Scientist: The target is a C40 family peptidase from Fructilactobacillus sanfranciscensis, possibly a single domain: VSDAQKAQQLENIADQFLGWGYVWGGNNPSTGFDCSRLTQYIMSQIGISIARTASDQYANSRHISAGQAQKGDLVYFCEGGSVIHAGLYIGNGLMIDAQVAGVGIGVHRVSQLSSYYPAVYGRYLNL

The starting minibinder is: MPDEYIAVLIRIQNQYYRQYGDPDDDEAFREFFVRKFHEYFPDVSVEEFYEFLREAREANAQQ

In silico complex, binder last:
């Protein structure tokens, strides 16, 4: 499977979760989809095991400049030297991420968050 | 400033996880979010906060 095929597989898998989330107030607030569990889960579906925390995921990745980022890379958002959020970069400034309880998983612009938390990119595919 | 609300909520959620681990008490989790959000945005009513969350979830579901 080519790297482009793997990148498309990641997006296809993540697309299945669009609109998923838990309803605020206790329906399913557990947590199967905090930001780094989402990225961990989708990568596992194409046979790639990555760390549980967003910080370790980024640390273990091949770091990619914003100008070189492409679909299939992971995007991470930083505060104070820590990674506080993660998503799947799908190109064109867009990501799929699990934001917060009550909001859930959707397609969002990287710029929604990068104005507040610097964005960095990590690669696990053989791109 | 809906983008700012999401950014702040992400910070609040991280504070919860660091202090308490994965949430297993929905009422406690909700009360923490409401209290901390109000500290950041004291002029936003609880009703406006829940409306924002509902709208954001619905927008995601329509993708």
């Amino acid at each position: 499977v080519s790297d482009a095929q793997k990148a498309q597989q990641l997006e296809n898998i993540a697309d299945q979760f669009l609109g998923w989330g838990y309803v605020w107030g206790g329906n399913n607030p557990s947590t199967g989809f905090d930001c780094s569990r989402l990225t961990q889960y989708i990568m596992s579906q194409i046979g790639i095991s990555i760390a549980r925390t967003a910080s370790d995921q980024y640390a273990n990745s091949r770091h990619i400049s914003a100008g070189q980022a492409q679909k299939g890379d992971l995007v991470y958002f930083c505060e104070g030297g820590s990674v506080i959020h993660a998503g799947l970069y799908i190109g064109n400034g867009l990501m799929i991420d699990a934001q917060v309880a009550g909001v859930g998983i959707g397609v969002h612009r990287v710029s929604q968050l990068s104005s507040y938390y610097p964005a960095v990119y990590g690669r696990y595919l053989n791109l | 400033m809906p983008d700012e609300y999401i950014a702040v909520l992400i910070r609040i959620q991280n504070q919860y996880y660091r202090q308490y681990g994965d949430p297993d008490d929905d009422e406690a989790f909700r009360e923490f979010f409401v209290r901390k959000f109000h500290e950041y945005f004291p002029d936003v009513s609880v009703e406006e906060f829940y409306e924002f969350l509902r709208e954001a979830r619905e927008a995601n579901a329509q993708q």

Colleague: All structures and binding changes here are computed predictions, not measurements.

Scientist: Would you expect Y50F to loosen the binder's hold?

Colleague: No, the predicted hold is about the same. Neither tyrosine nor phenylalanine at this helix 3 position keeps contact with the target, so the hydroxyl seems dispensable. The starting sequence remains the working design.

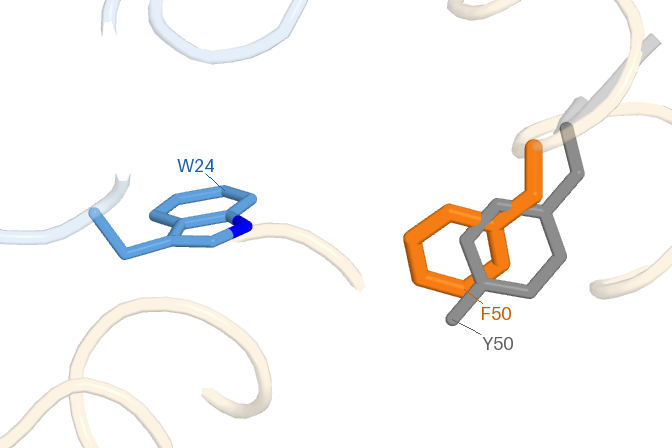
Y50F near target W24, with the old side chain gray, the new one orange and the target blue. Each close-up shows one of several predicted models, with close polar atoms joined by dashes; a bond that most other predictions lack is treated as absent in the text.

Scientist: Does I6M tighten or loosen the modelled complex?

Colleague: It tightens it. In helix 1, isoleucine rests against target V103, while methionine also reaches Q99 and V100, although binder I10 loses touch with V100. The longer, flexible side chain probably fits this target loop better. I6M joins the working design.

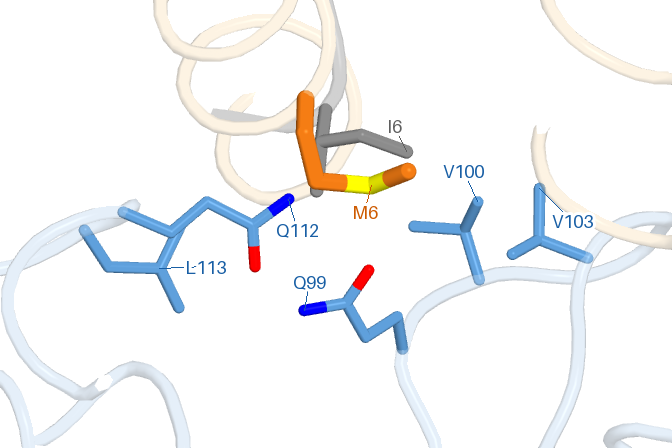
I6M with target Q99, V100, V103, Q112 and L113.

Scientist: Does D3E leave affinity intact?

Colleague: No, predicted affinity drops sharply. Binder D3, in helix 1, forms a salt bridge with target R109 and lies against Q112. Glutamate keeps only the Q112 contact. The charge is unchanged, so the extra methylene probably misplaces the carboxylate. D3 stays.

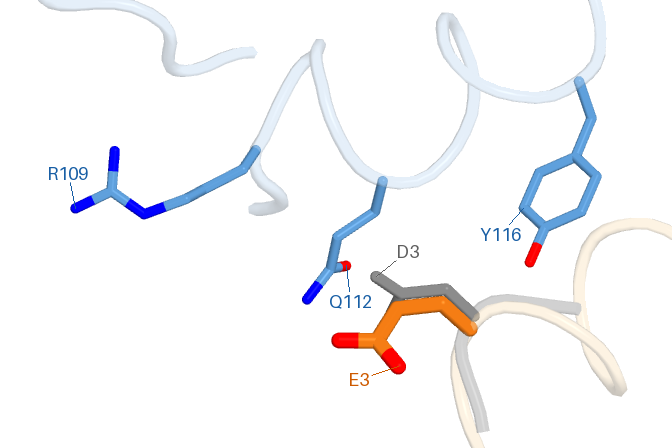
D3E with target R109, Q112 and Y116.

Scientist: Is H38S likely to improve, impair or maintain binding?

Colleague: It is predicted to maintain it. Neither side chain at this helix 2 position steadily touches the target, which may explain the tolerance. The edit is not kept.

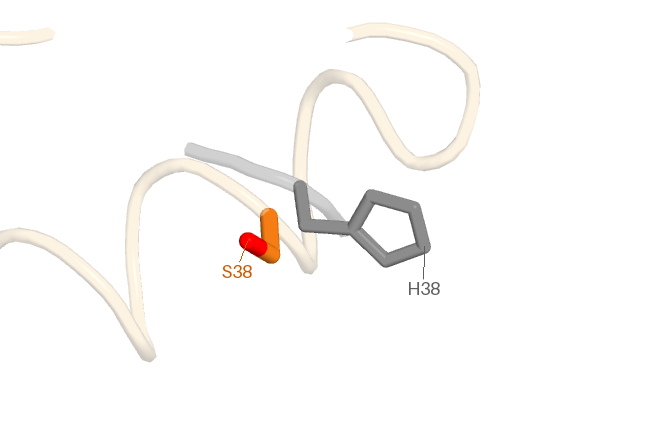
H38S, with no target residue close enough to draw.

Scientist: Is the design with A7F, L9I and Q13V an improvement?

Colleague: No, it's a large predicted step backward. In the working design's helix 1, A7 sits against target Y116 and Y117, and L9 against target V100. Binder Q13 hydrogen-bonds to target Y22 and the backbone of Q99 and A101. Phenylalanine may crowd the tyrosines, and valine's side chain cannot hydrogen-bond. But the variant cannot be placed reliably, and no single edit can be blamed. All are dropped.

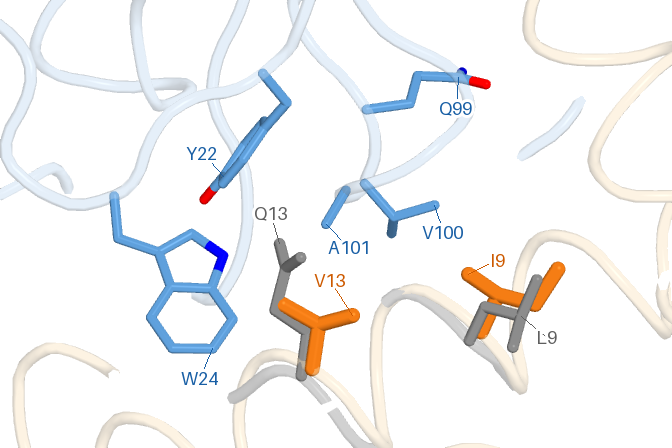
Q13V and L9I laid onto the earlier design's pose, with target Y22, Q99, V100 and A101.

Scientist: How would P23I change the interaction?

Colleague: It is expected to change little. This binder loop residue trades contact with target W24 for target P29, plausibly an even exchange of nonpolar surfaces. Proline stays.

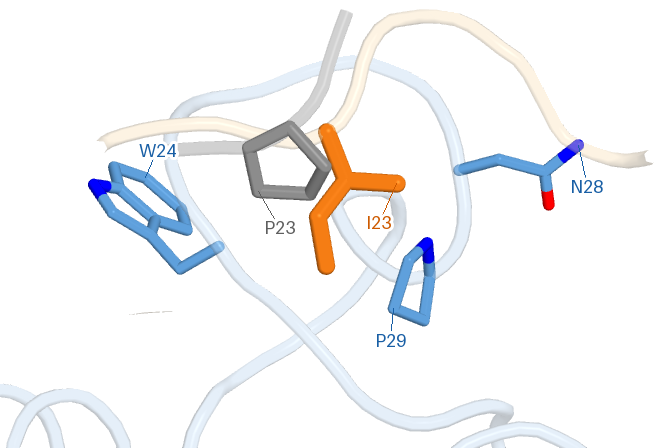
P23I with target W24, N28 and P29.

Scientist: Would you expect E4D to loosen the hold?

Colleague: Yes, the predicted hold loosens. Either acid touches target Y116 from helix 1, but neighbouring binder D3 now hydrogen-bonds to Y116 and leaves target Q112. The shorter side chain may settle this end of the helix less favorably, despite the new bond. E4 stays.

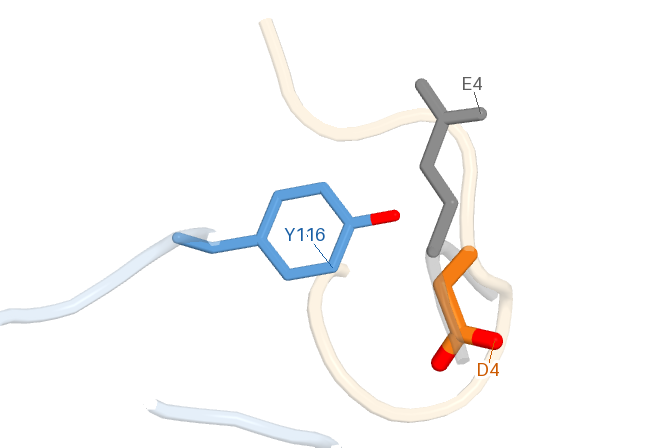
E4D with target Y116.

Scientist: Do A7V, L9A and Q13L together tighten or loosen the modelled complex?

Colleague: They loosen it greatly, leaving no trustworthy arrangement to inspect. Judging from helix 1's old contacts, valine adds bulk beside target Y116 and Y117, alanine offers target V100 less surface, and leucine lacks glutamine's hydrogen-bonding amide. Any could contribute, and none is kept.

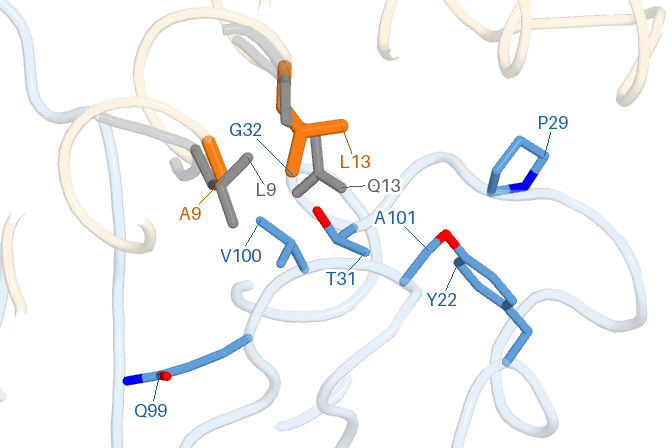
Q13L and L9A with target Y22, Q99, V100 and A101.

Scientist: Does Y17K leave affinity as it is?

Colleague: No, predicted affinity actually increases. Both residues touch target W24 from helix 1, and lysine also comes near target R52, a like charge that should repel it. These contacts don't explain the gain. Y17K enters the working design.

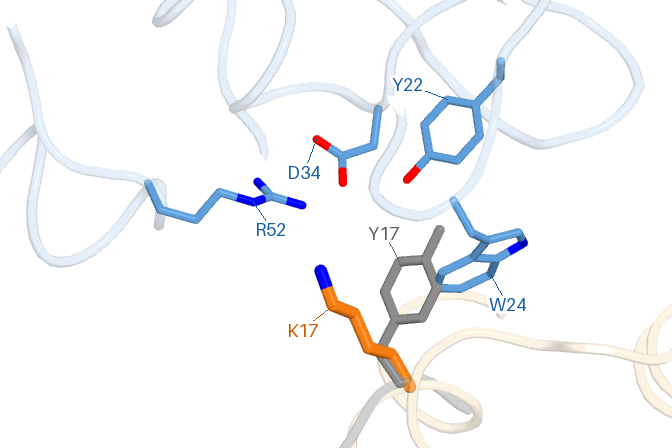
Y17K with target Y22, W24, D34 and R52.

Scientist: Estimate whether N14A improves, impairs or maintains binding.

Colleague: Predicted binding is roughly maintained. Alanine, in helix 1, still touches target I84 but loses asparagine's hydrogen bond to its backbone. Elsewhere, binder D22 gains a salt bridge with target R52, and binder L53 meets target V103, while binder Q13 and K17 lose packing against aromatic rings. The changes may cancel. N14 stays.

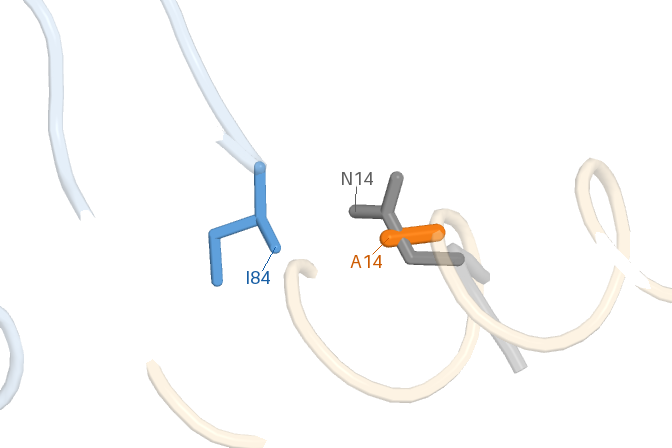
N14A with target I84.

Scientist: Does combining D3L, N60K and Q63H improve on the working design?

Colleague: No, it is predicted to be far worse, and its placement is uncertain. Leucine cannot reproduce binder D3's salt bridge with target R109. In the working design, N60 in helix 3 hydrogen-bonds to target H108 and the backbone of V103 and G104, while the binder's terminal Q63 bonds to target V107's backbone. Disturbing both ends of the binder may be the problem, but the edits can't be separated. None is kept.

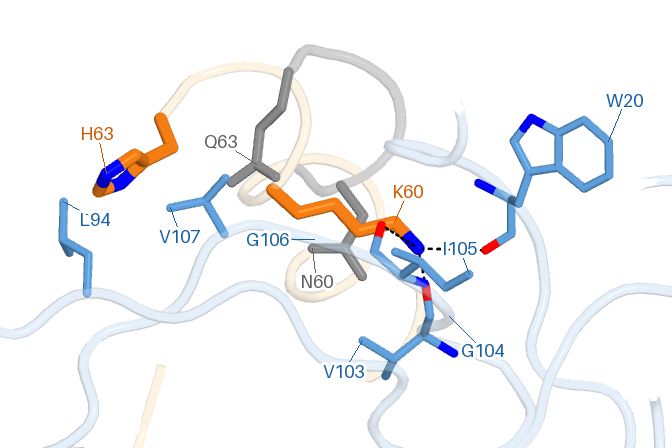
N60K and Q63H with target V103, G104, I105, G106 and V107.

Scientist: How would F29H, F33M and Y50F together change the interaction?

Colleague: They would strengthen it in the model. In helix 2, F29 lies against target W24 and A101; histidine gives up A101 but both packs against and hydrogen-bonds to W24. Binder F33 rests on target V100, which methionine only grazes. Binder position 50 still has no lasting contact, and binder Q13 loses its bond to target Q99's backbone. A polar ring may suit the tryptophan, but the gain belongs to the whole set, which is carried forward.

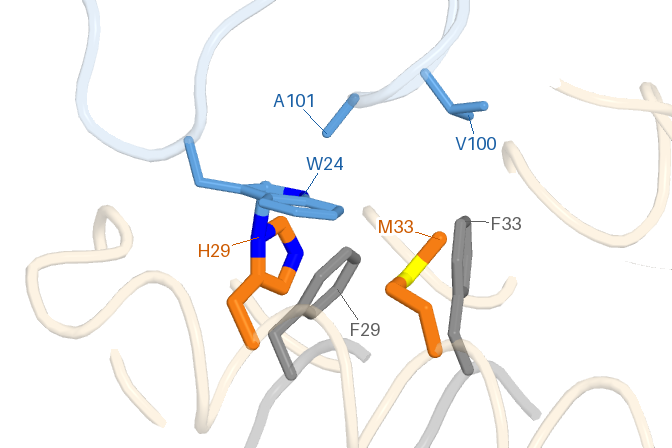
F29H and F33M with target W24, V100 and A101.

Scientist: Would you expect A7L to loosen the hold?

Colleague: Yes, the predicted hold loosens greatly. Leucine keeps alanine's contacts with target Y116 and Y117 and adds L113. However, binder D3 and M6 lose target Q112, and binder E4 loses target Y116. The larger side chain may wedge the start of helix 1 away. A7 stays.

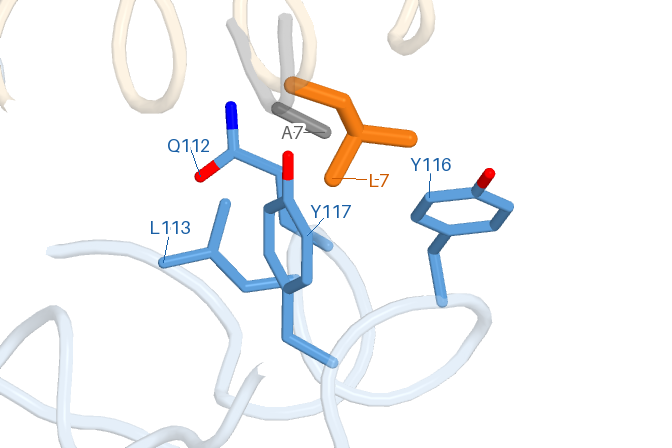
A7L with target Q112, L113, Y116 and Y117.

Scientist: Does Q63L tighten or loosen the modelled complex?

Colleague: It loosens it. The binder's terminal glutamine lies along target G106 and V107 and hydrogen-bonds to V107's backbone. Leucine touches target L18 and V107 without that bond, suggesting this strand prefers a polar partner. Q63 stays.

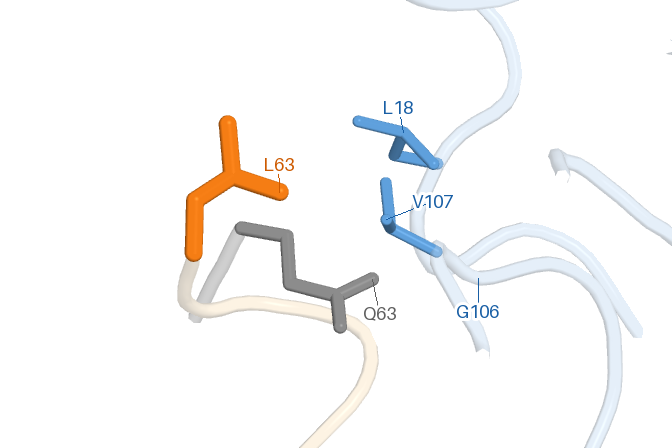
Q63L with target L18, G106 and V107.

Scientist: Does A7T leave affinity intact?

Colleague: No, predicted affinity falls steeply. Like leucine, threonine keeps target Y116 and Y117 and adds L113, but here no neighbouring contacts are lost, so wedging can't be the whole explanation. The site may simply suit a very small side chain, though the contacts don't show why. Alanine stays.

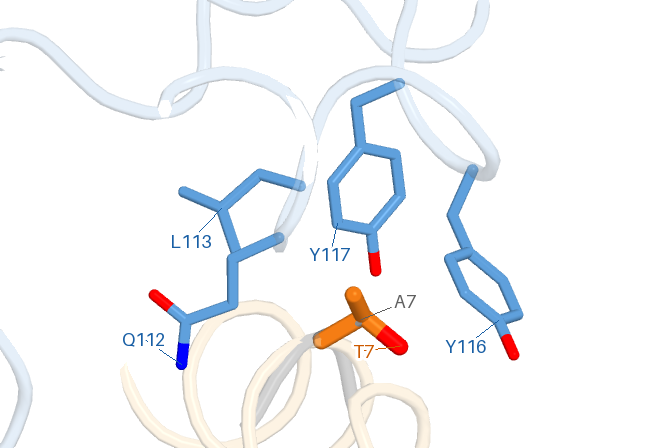
A7T with target Q112, L113, Y116 and Y117.

Scientist: Are D3A, R57F and Q63H together likely to improve, impair or maintain binding?

Colleague: They are predicted to impair it severely. Alanine loses the salt bridge with target R109. In helix 3, phenylalanine touches target V23 and V103 but gives up arginine's hydrogen bond to the backbone of G102. Histidine leaves target G106 and V107 for L18, and binder H29 loses its bond to target W24. New contacts elsewhere, including a salt bridge from binder D22 to target R52, apparently don't compensate. Each edit's share is unknown, and none is kept.

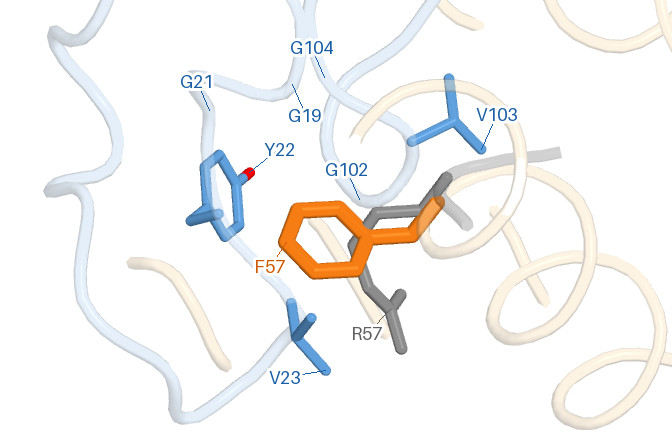
R57F with target Y22, V23, G102, V103 and G104.

Scientist: Which design is best overall?

Colleague: The one carrying I6M, Y17K, F29H, F33M and Y50F, predicted to bind far better than the start, with a confidently modelled interface: MPDEYMAVLIRIQNQYKRQYGDPDDDEAHREFMVRKFHEYFPDVSVEEFFEFLREAREANAQQ

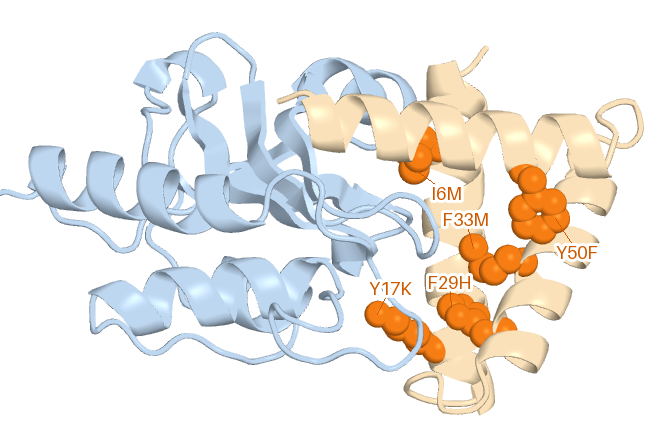
The final complex, target pale blue and binder pale orange, with side chains that differ from the start as orange spheres.

Scientist: What does this target want from a binder?

Colleague: Along helix 1, the predictions favor exact side-chain size: aspartate at 3 for target R109, glutamate at 4 beside target Y116, flexible methionine at 6 against target Q99, V100 and V103, and small alanine at 7 against target Y116 and Y117. They also favor lysine at 17, which pairs with target D34 in the final model, although that bridge is absent when the edit first appears.

Amides at binder positions 13, 60 and 63 supply hydrogen bonds to the target's backbone, as does arginine at 57, and histidine at 29 bonds to target W24. Of these, only position 63 is tested alone. Binder positions 14, 23, 38 and 50 tolerate the edits tried.

The predictions argue against enlarging position 7, treating aspartate and glutamate as interchangeable at 3 and 4, and trading the hydrogen bond at 63 for nonpolar contact.